Researcher: The target is a bacterial aspartyl protease, or possibly one domain of it. The site combines strands and loops, with both charged and hydrophobic side chains.

The target sequence is: MDVRGTVSRRDGRGKAIRVRFLVDTGAVYSVLPRRVWHALGLRPERTAEFSLADGSSIGRGVSECRFTLAGMTATSPVVLGEADEGPLLGAVTLETLGLMVNPLNRKVYPMRLTLGALPA

The starting antibody Fv is: VH: QVQLVQSGAEVKKPGASVKVSCKASGYTFTSYGIHWVRQAPGQGLEWMGYINANNGKTKYAQNFQDRVTMTRDTSISTAYMELSRLRSDDTAVYYCARLLILGLRYTGFAYWGQGTTVTVSS VL: DIVMSQSPSSLSASVGDRVTITCKSSQSLYHSRYGKDLLAWYQQKPGKSPKLLIYWASSLQSGVPDRFSGSGSGTDFTLTISSLQPEDFATYYCQQLFGPYTFGQGTKLEIK

The two are predicted to dock like this:
Amino acid sequence: MDVRGTVSRRDGRGKAIRVRFLVDTGAVYSVLPRRVWHALGLRPERTAEFSLADGSSIGRGVSECRFTLAGMTATSPVVLGEADEGPLLGAVTLETLGLMVNPLNRKVYPMRLTLGALPA
Amino acid sequence: QVQLVQSGAEVKKPGASVKVSCKASGYTFTSYGIHWVRQAPGQGLEWMGYINANNGKTKYAQNFQDRVTMTRDTSISTAYMELSRLRSDDTAVYYCARLLILGLRYTGFAYWGQGTTVTVSS
Amino acid sequence: DIVMSQSPSSLSASVGDRVTITCKSSQSLYHSRYGKDLLAWYQQKPGKSPKLLIYWASSLQSGVPDRFSGSGSGTDFTLTISSLQPEDFATYYCQQLFGPYTFGQGTKLEIK
């Protein structure tokens, strides 16, 4: 399932870049391919280790950028992907944008908040 | 463009050792592990182990645990597999391979070296 | 170790045929944190390195023709070629990536 959106710098400088994300609610963090985060001028603000299913790990740079999709905009953490890593929209970005995925029709839609459902 | 280029064919006698190299290009070498897979003539694929290119940690398949050593040299983006105490049934094509990782989750071996034929005969 | 059993071991077919190859694992390959079955399919032609076709049981690798598809979950998986082409005559392997990695024994697809 793919969703179209844009990414831009937190500081508002430069051009927004259109991205076709693979939506993956099993992923925690969104990922940008190298070409995209280089074009935005993002730099790693920290490095994080990510465990793999076989018990090994990999390291990736982490930054933040502004995501705009489905009429919503928010700043979210993003993993700075290698050249062959495609764009991925993960759970943290979806939740930050207030969006959900319908597993039956594979569409992204706004989350409906209810009284007493917000975390403390 | 991700590319894995292996060293050339080897002919060895039983009891010897062989060391195969795998030079990587087109990506950040330390960001991925290198795996080794062999294939005997007319047979299927057999995973031998991997090395984490960043920290050098290894994991070997049980059948090779006591005979295989995997190393890497990060300054030349090269991984090595050494198999000792060779016997005739170690005759095979030896491949290095790298996983494709999407969303910090691995998928499958999308990138393979061209293979190195090792022949063990008396 | 997880045992991977492919069926059939060999198969004869004609150009244009629909072909299915099955793969059964001795354990479930579903990884809850990944939300995927850790199963891949490869094509290998004589003298060549394996080529990744399918990952996560059903995801098509970039550059692979859409006549290839993967299905199944848990322990039972199928590779389908919807309309066989001359370049598809090869040996096909499934592989579990739950670890330690193991391959099926292969299915040789031959021209009839």

Modeller: Every structure and outcome here is a computed prediction, untested by experiment. Residues are numbered sequentially along each chain, not by an antibody scheme.

Researcher: In CDR-H3, heavy-chain L104 rests on target F50 and V79, while heavy-chain Y106 lies against target L52, A53 and D54, hydrogen bonding to the D54 backbone. After L104→G and Y106→L, how well does the antibody bind?

Modeller: Probably about as well as before, so the start remains the running best. The glycine only grazes target L52, and the leucine keeps the tyrosine's packing without its hydrogen bond. New contacts, including heavy-chain I101 against target L52, may offset the losses.

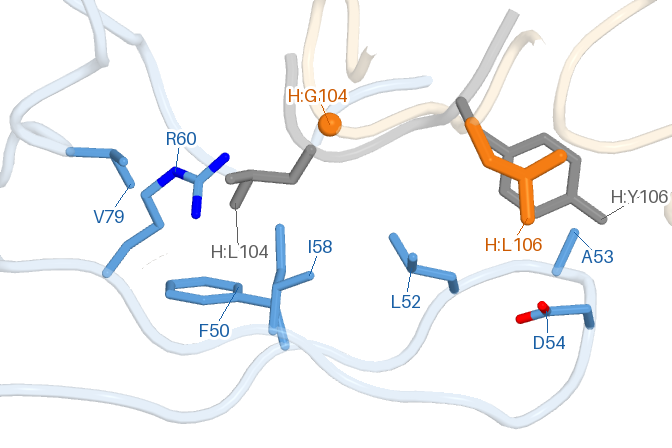
Heavy-chain L104→G and Y106→L, with old side chains gray, new ones orange, and target residues including F50, L52, A53, D54 and V79 blue. The close-ups each come from a single predicted structure, whose polar contacts are dashed; a bond that most other predictions lack is treated as absent in the text.

Researcher: Does heavy-chain Y106→E alone, against that same target loop, make a better or a worse binder?

Modeller: A better one, by prediction, and it becomes the running best. Glutamate lies against target L52 and A53 and hydrogen bonds to the backbones of A53 and D54. A slimmer shape or the extra bond may outweigh having D54's negative charge nearby.

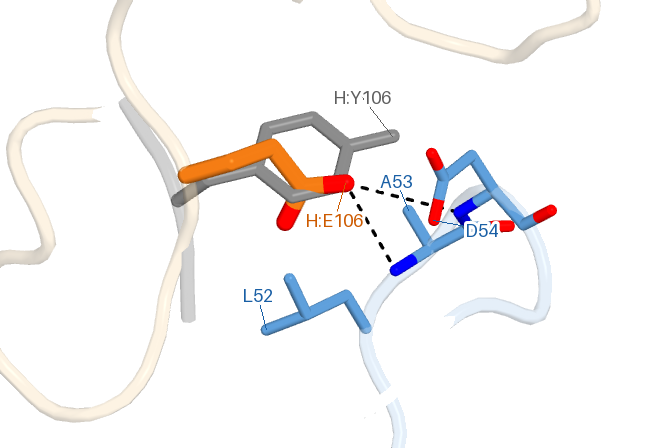
Heavy-chain Y106→E beside target L52, A53 and D54.

Researcher: Heavy-chain Y32, in CDR-H1, leans on target R60 and E82 and hydrogen bonds to D84 and E85. Is Y32→R likely to gain or lose affinity?

Modeller: Likely to lose it, so tyrosine stays. Arginine keeps only a faint contact with target R60, whose positive charge plausibly repels it despite the acids nearby.

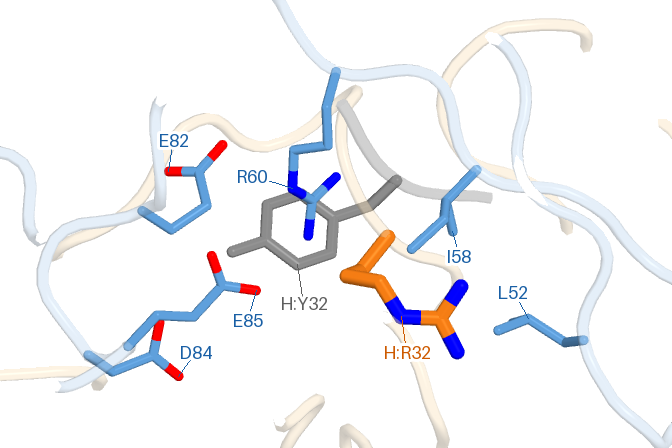
Heavy-chain Y32→R among target R60, E82, D84 and E85.

Researcher: Heavy-chain E106 holds the backbone of target A53 and D54. Is E106→W a gain or a loss for binding?

Modeller: Seemingly a large loss, and glutamate stays. Tryptophan still covers target L52 and A53, but both backbone bonds go, as does the one from light-chain Y34 to target A53. The bulky ring probably keeps this loop from seating well.

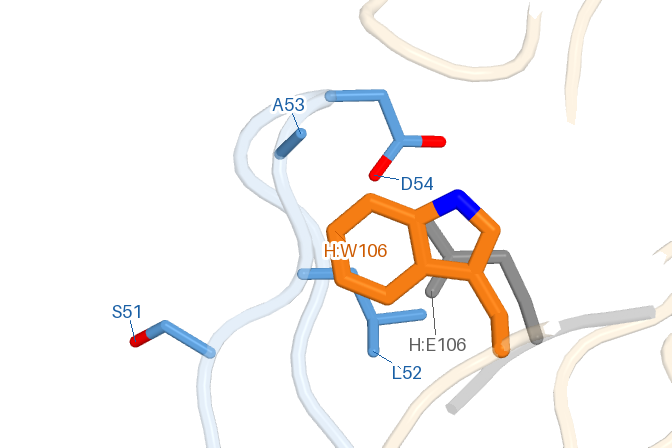
Heavy-chain E106→W beside target S51, L52, A53 and D54.

Researcher: That light-chain Y34, in CDR-L1, both touches target A53 and bonds to its backbone. How well does the antibody bind after Y34→F?

Modeller: Probably much as before, and the running best is unchanged. Phenylalanine keeps the contact with target A53, suggesting that the hydroxyl's bond adds little.

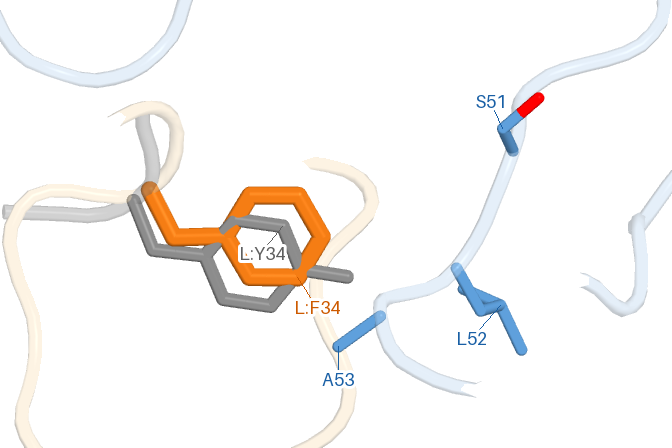
Light-chain Y34→F near target S51, L52 and A53, with the old binder laid onto the new pose.

Researcher: Heavy-chain E106 sits against target L52 and A53, making its backbone bonds. Does E106→L improve or worsen the binder?

Modeller: Neither; it is predicted to stay comparable, so glutamate remains. Leucine fits against target L52, A53 and D54 without those bonds. Moderate size may therefore matter more than charge, although leucine brings no advantage over tyrosine when paired with heavy-chain L104→G.

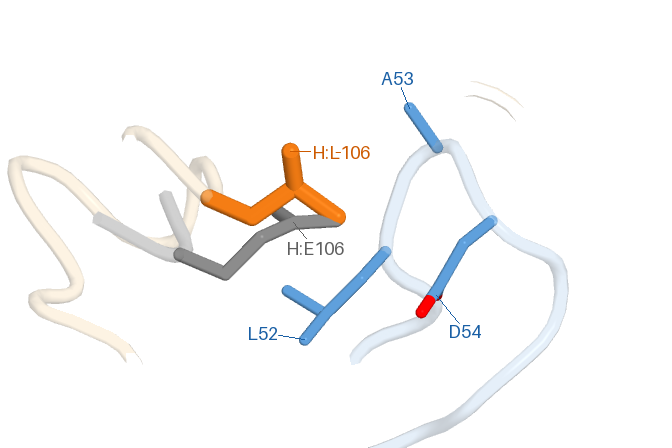
Heavy-chain E106→L against target L52, A53 and D54.

Researcher: Heavy-chain N55, in CDR-H2, brushes target E49, and heavy-chain R98, in CDR-H3, forms a salt bridge with target D84. Should N55→V with R98→Y gain or lose affinity?

Modeller: It is likely to lose a great deal, so neither is kept. Valine makes no lasting contact, tyrosine hardly reaches target E85, and heavy-chain Y32 loses its bond to target D84. The missing salt bridge is the likeliest cause, but the two mutations are not separated.

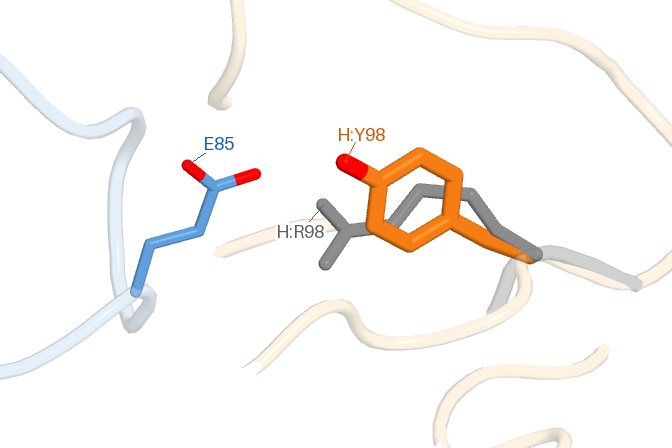
Heavy-chain R98→Y near target E85, with the old binder laid onto the new pose.

Researcher: Heavy-chain Y32 hydrogen bonds to target D84 and E85. Do you see Y32→F as a gain or a loss?

Modeller: Seemingly a wash, and tyrosine stays. The ring still rests on target E82 while both bonds disappear, so they appear dispensable, perhaps because water can satisfy those acids instead.

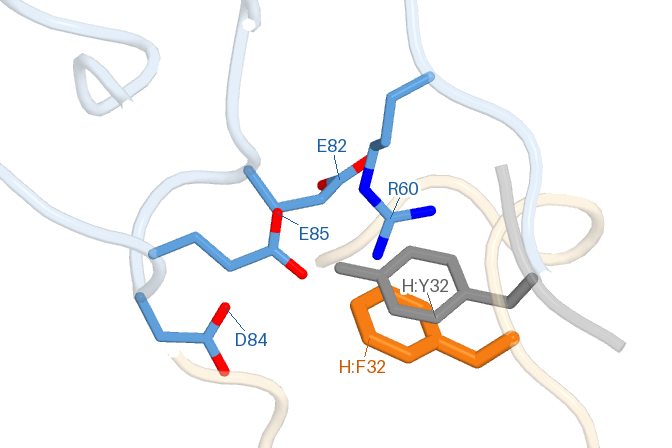
Heavy-chain Y32→F among target R60, E82, D84 and E85.

Researcher: Light-chain Y101, in CDR-L3, presses against target D54 and hydrogen bonds to it. After Y101→W, how is binding?

Modeller: Probably about the same, and the mutation is not kept. Tryptophan only skims target D54, and heavy-chain E106 loses its bond to that residue's backbone. The contacts do not explain why this is tolerated.

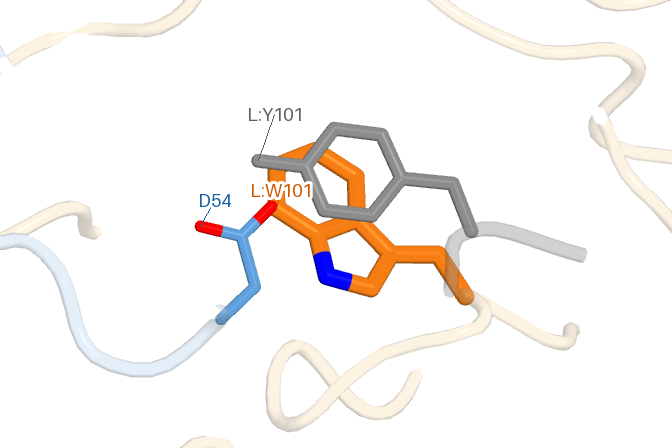
Light-chain Y101→W beside target D54.

Researcher: Heavy-chain T28, in CDR-H1, hydrogen bonds to target E82. Is the binder better or worse with T28→E?

Modeller: Neither, in the predictions, so threonine stays. Glutamate scarcely meets target E82. The bond may be worth little, and a flexible side chain can perhaps turn away from the like charge.

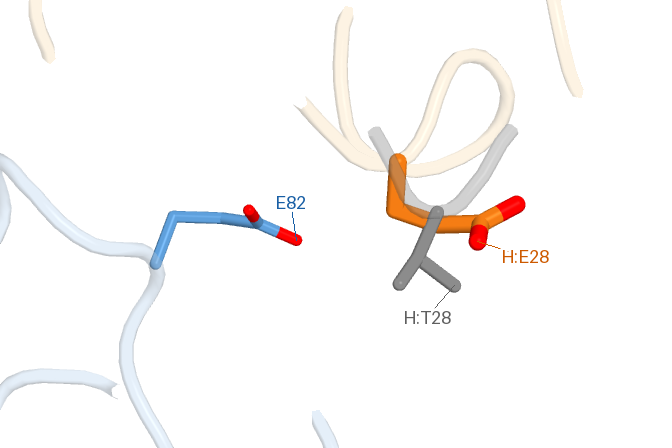
Heavy-chain T28→E beside target E82.

Researcher: Heavy-chain Y32 still contacts target R60, E82, D84 and E85. Assess whether Y32→D is likely to gain or lose affinity.

Modeller: Likely to gain, and it joins heavy-chain E106 in the running best. Aspartate trades the ring's contacts for a salt bridge with target R60, and heavy-chain S31 gains a backbone-to-backbone bond with target G59. With phenylalanine neutral and arginine unfavorable, complementing R60 seems to be what this position rewards.

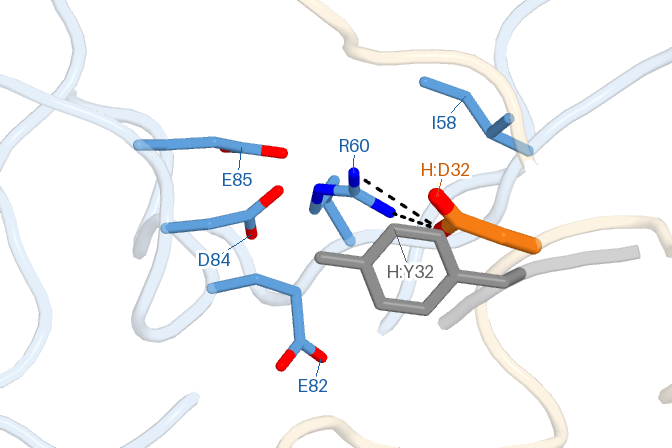
Heavy-chain Y32→D among target I58, R60, E82, D84 and E85.

Researcher: In CDR-H1, heavy-chain G26 grazes target R34 and A83, while heavy-chain S31 bonds to target E82 and the G59 backbone. Is G26→V with S31→E a gain or a loss?

Modeller: Seemingly a large loss; neither carries forward. Valine finds no stable partner. Glutamate keeps the backbone bond but sits close to target E82, which loses its bonds to heavy-chain T28. Charge repulsion could be responsible, as could losing glycine's backbone freedom.

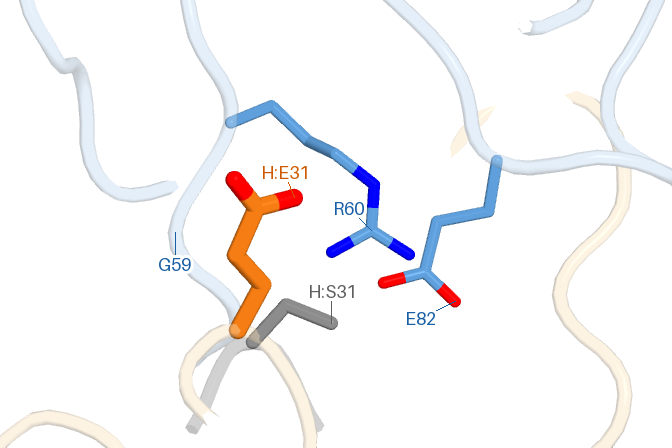
Heavy-chain S31→E near target G59, R60 and E82.

Researcher: Heavy-chain G33, in CDR-H1, has no consistent contact, and heavy-chain L104 now lies on target Y29, F50 and V79. After G33→N and L104→G, how well does the antibody bind?

Modeller: Probably better than before, and both enter the running best. Asparagine hydrogen bonds to target S56 and the S57 backbone, while glycine just brushes target F50 and L52. Heavy-chain R105 also settles against target G26, and light-chain F98 against target A53. The new bonds and a more flexible CDR-H3 may both help, but neither mutation can be credited alone.

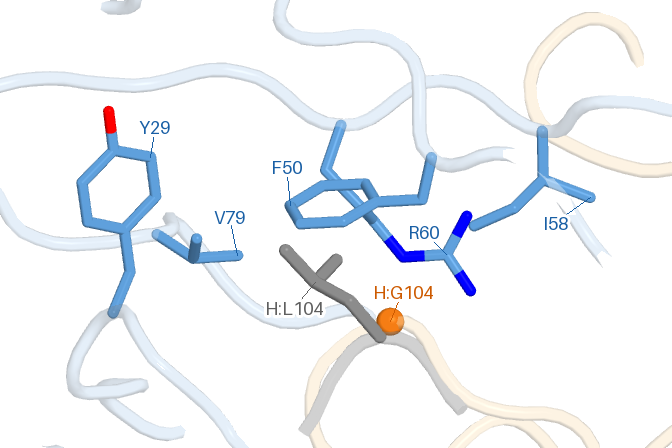
Heavy-chain L104→G near target Y29, F50 and V79.

Researcher: Heavy-chain G26 lightly touches target R34 and A83, as heavy-chain G104 does target F50 and L52. Do G26→A and G104→K make a better or a worse binder?

Modeller: A worse one, as modelled, so both glycines stay. Alanine's backbone bonds to target R34, and lysine lies on target V28 and F50, but heavy-chain V2 leaves target D84 and heavy-chain D32 ends up near the like-charged target E85. Those shifts may outweigh the added contacts, and either mutation could cause them.

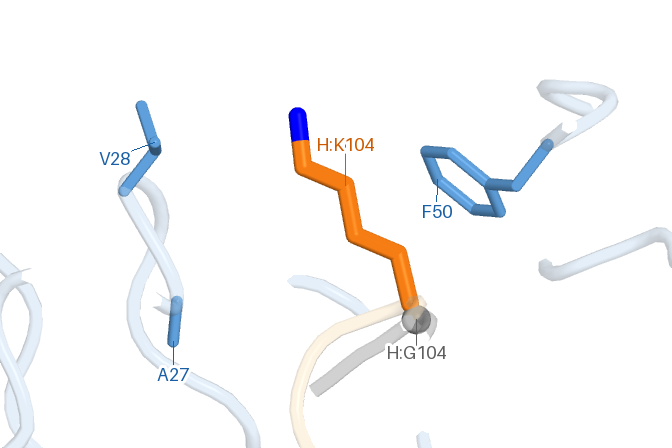
Heavy-chain G104→K beside target A27, V28 and F50.

Researcher: Heavy-chain N52, in CDR-H2, makes only glancing contact with target S57. Is N52→G likely to gain or lose affinity?

Modeller: Likely neither; affinity probably holds, and asparagine stays. Glycine makes no lasting contact, but there seems little to lose.

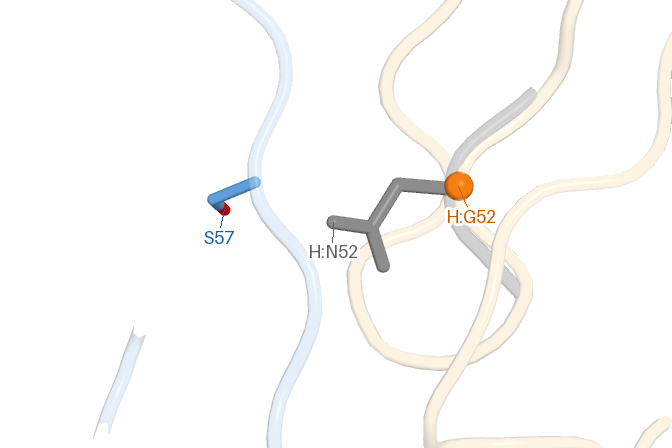
Heavy-chain N52→G near target S57.

Researcher: Heavy-chain R105, in CDR-H3, forms a salt bridge with target D24 and lies across target G26 and A27. Is R105→K a gain or a loss?

Modeller: Seemingly a large loss, so arginine stays. Lysine keeps the salt bridge but loses the packing. Charge alone appears insufficient: arginine's broad, flat guanidinium group probably fits this surface in a way that lysine's small amine cannot.

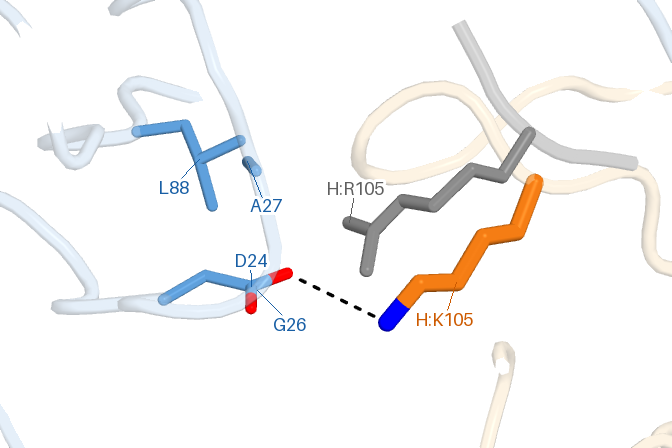
Heavy-chain R105→K among target D24, G26, A27 and L88.

Researcher: Heavy-chain S31 bonds to target E82 and the G59 backbone. How well does the antibody bind after S31→R?

Modeller: Probably about as well as before, so serine stays. Arginine keeps the backbone bond and lies along target G59 and R60, which may compensate for losing the bond to E82.

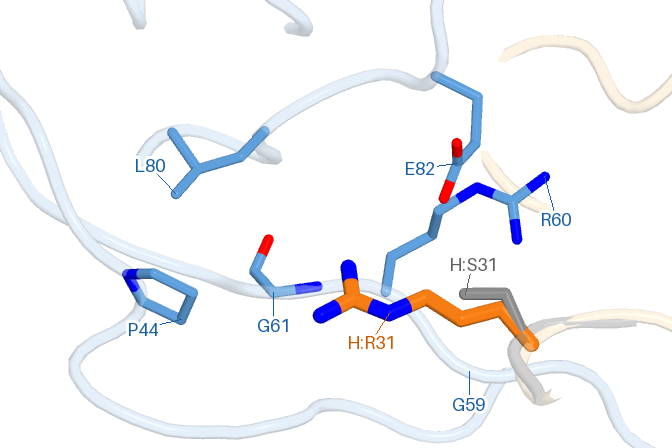
Heavy-chain S31→R near target G59, R60 and E82.

Researcher: Which design is best overall?

Modeller: The one carrying heavy-chain Y32→D, G33→N, L104→G and Y106→E, with the light chain unchanged. It is predicted to bind far better than the start, and its interface is modelled with confidence.

Its sequence is: VH: QVQLVQSGAEVKKPGASVKVSCKASGYTFTSDNIHWVRQAPGQGLEWMGYINANNGKTKYAQNFQDRVTMTRDTSISTAYMELSRLRSDDTAVYYCARLLILGGRETGFAYWGQGTTVTVSS VL: DIVMSQSPSSLSASVGDRVTITCKSSQSLYHSRYGKDLLAWYQQKPGKSPKLLIYWASSLQSGVPDRFSGSGSGTDFTLTISSLQPEDFATYYCQQLFGPYTFGQGTKLEIK

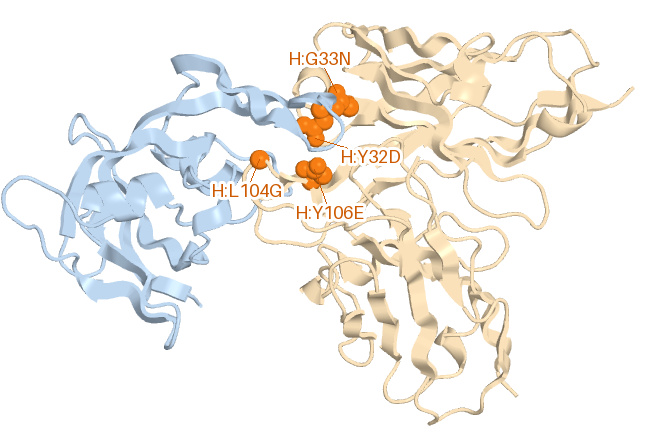
The whole final complex, with the target pale blue, the binder pale orange, and side chains that differ from the start as orange spheres.

Researcher: What does this target want from a binder?

Modeller: The predictions favor three well-placed charges: arginine at heavy-chain 105, pairing with target D24 and covering G26 and A27; aspartate at heavy-chain 32, facing target R60; and probably arginine at heavy-chain 98, facing target D84. At heavy-chain 106 they favor a medium-sized side chain, glutamate or leucine, against target L52 and A53. Asparagine at heavy-chain 33, bonding to the target strand at S56 and S57, is favored together with glycine at heavy-chain 104. Side-chain hydrogen bonds from heavy-chain 28 and 31 and light-chain 34 and 101 each appear expendable.

In the heavy chain, the predictions argue against arginine at 32, lysine at 105 and tryptophan at 106. They also disfavor N55→V with R98→Y, G26→V with S31→E, and G26→A with G104→K, though the blame within each pair is unresolved. Overall, they favor side chains whose shape and charge suit their immediate neighbors over those that merely add contacts.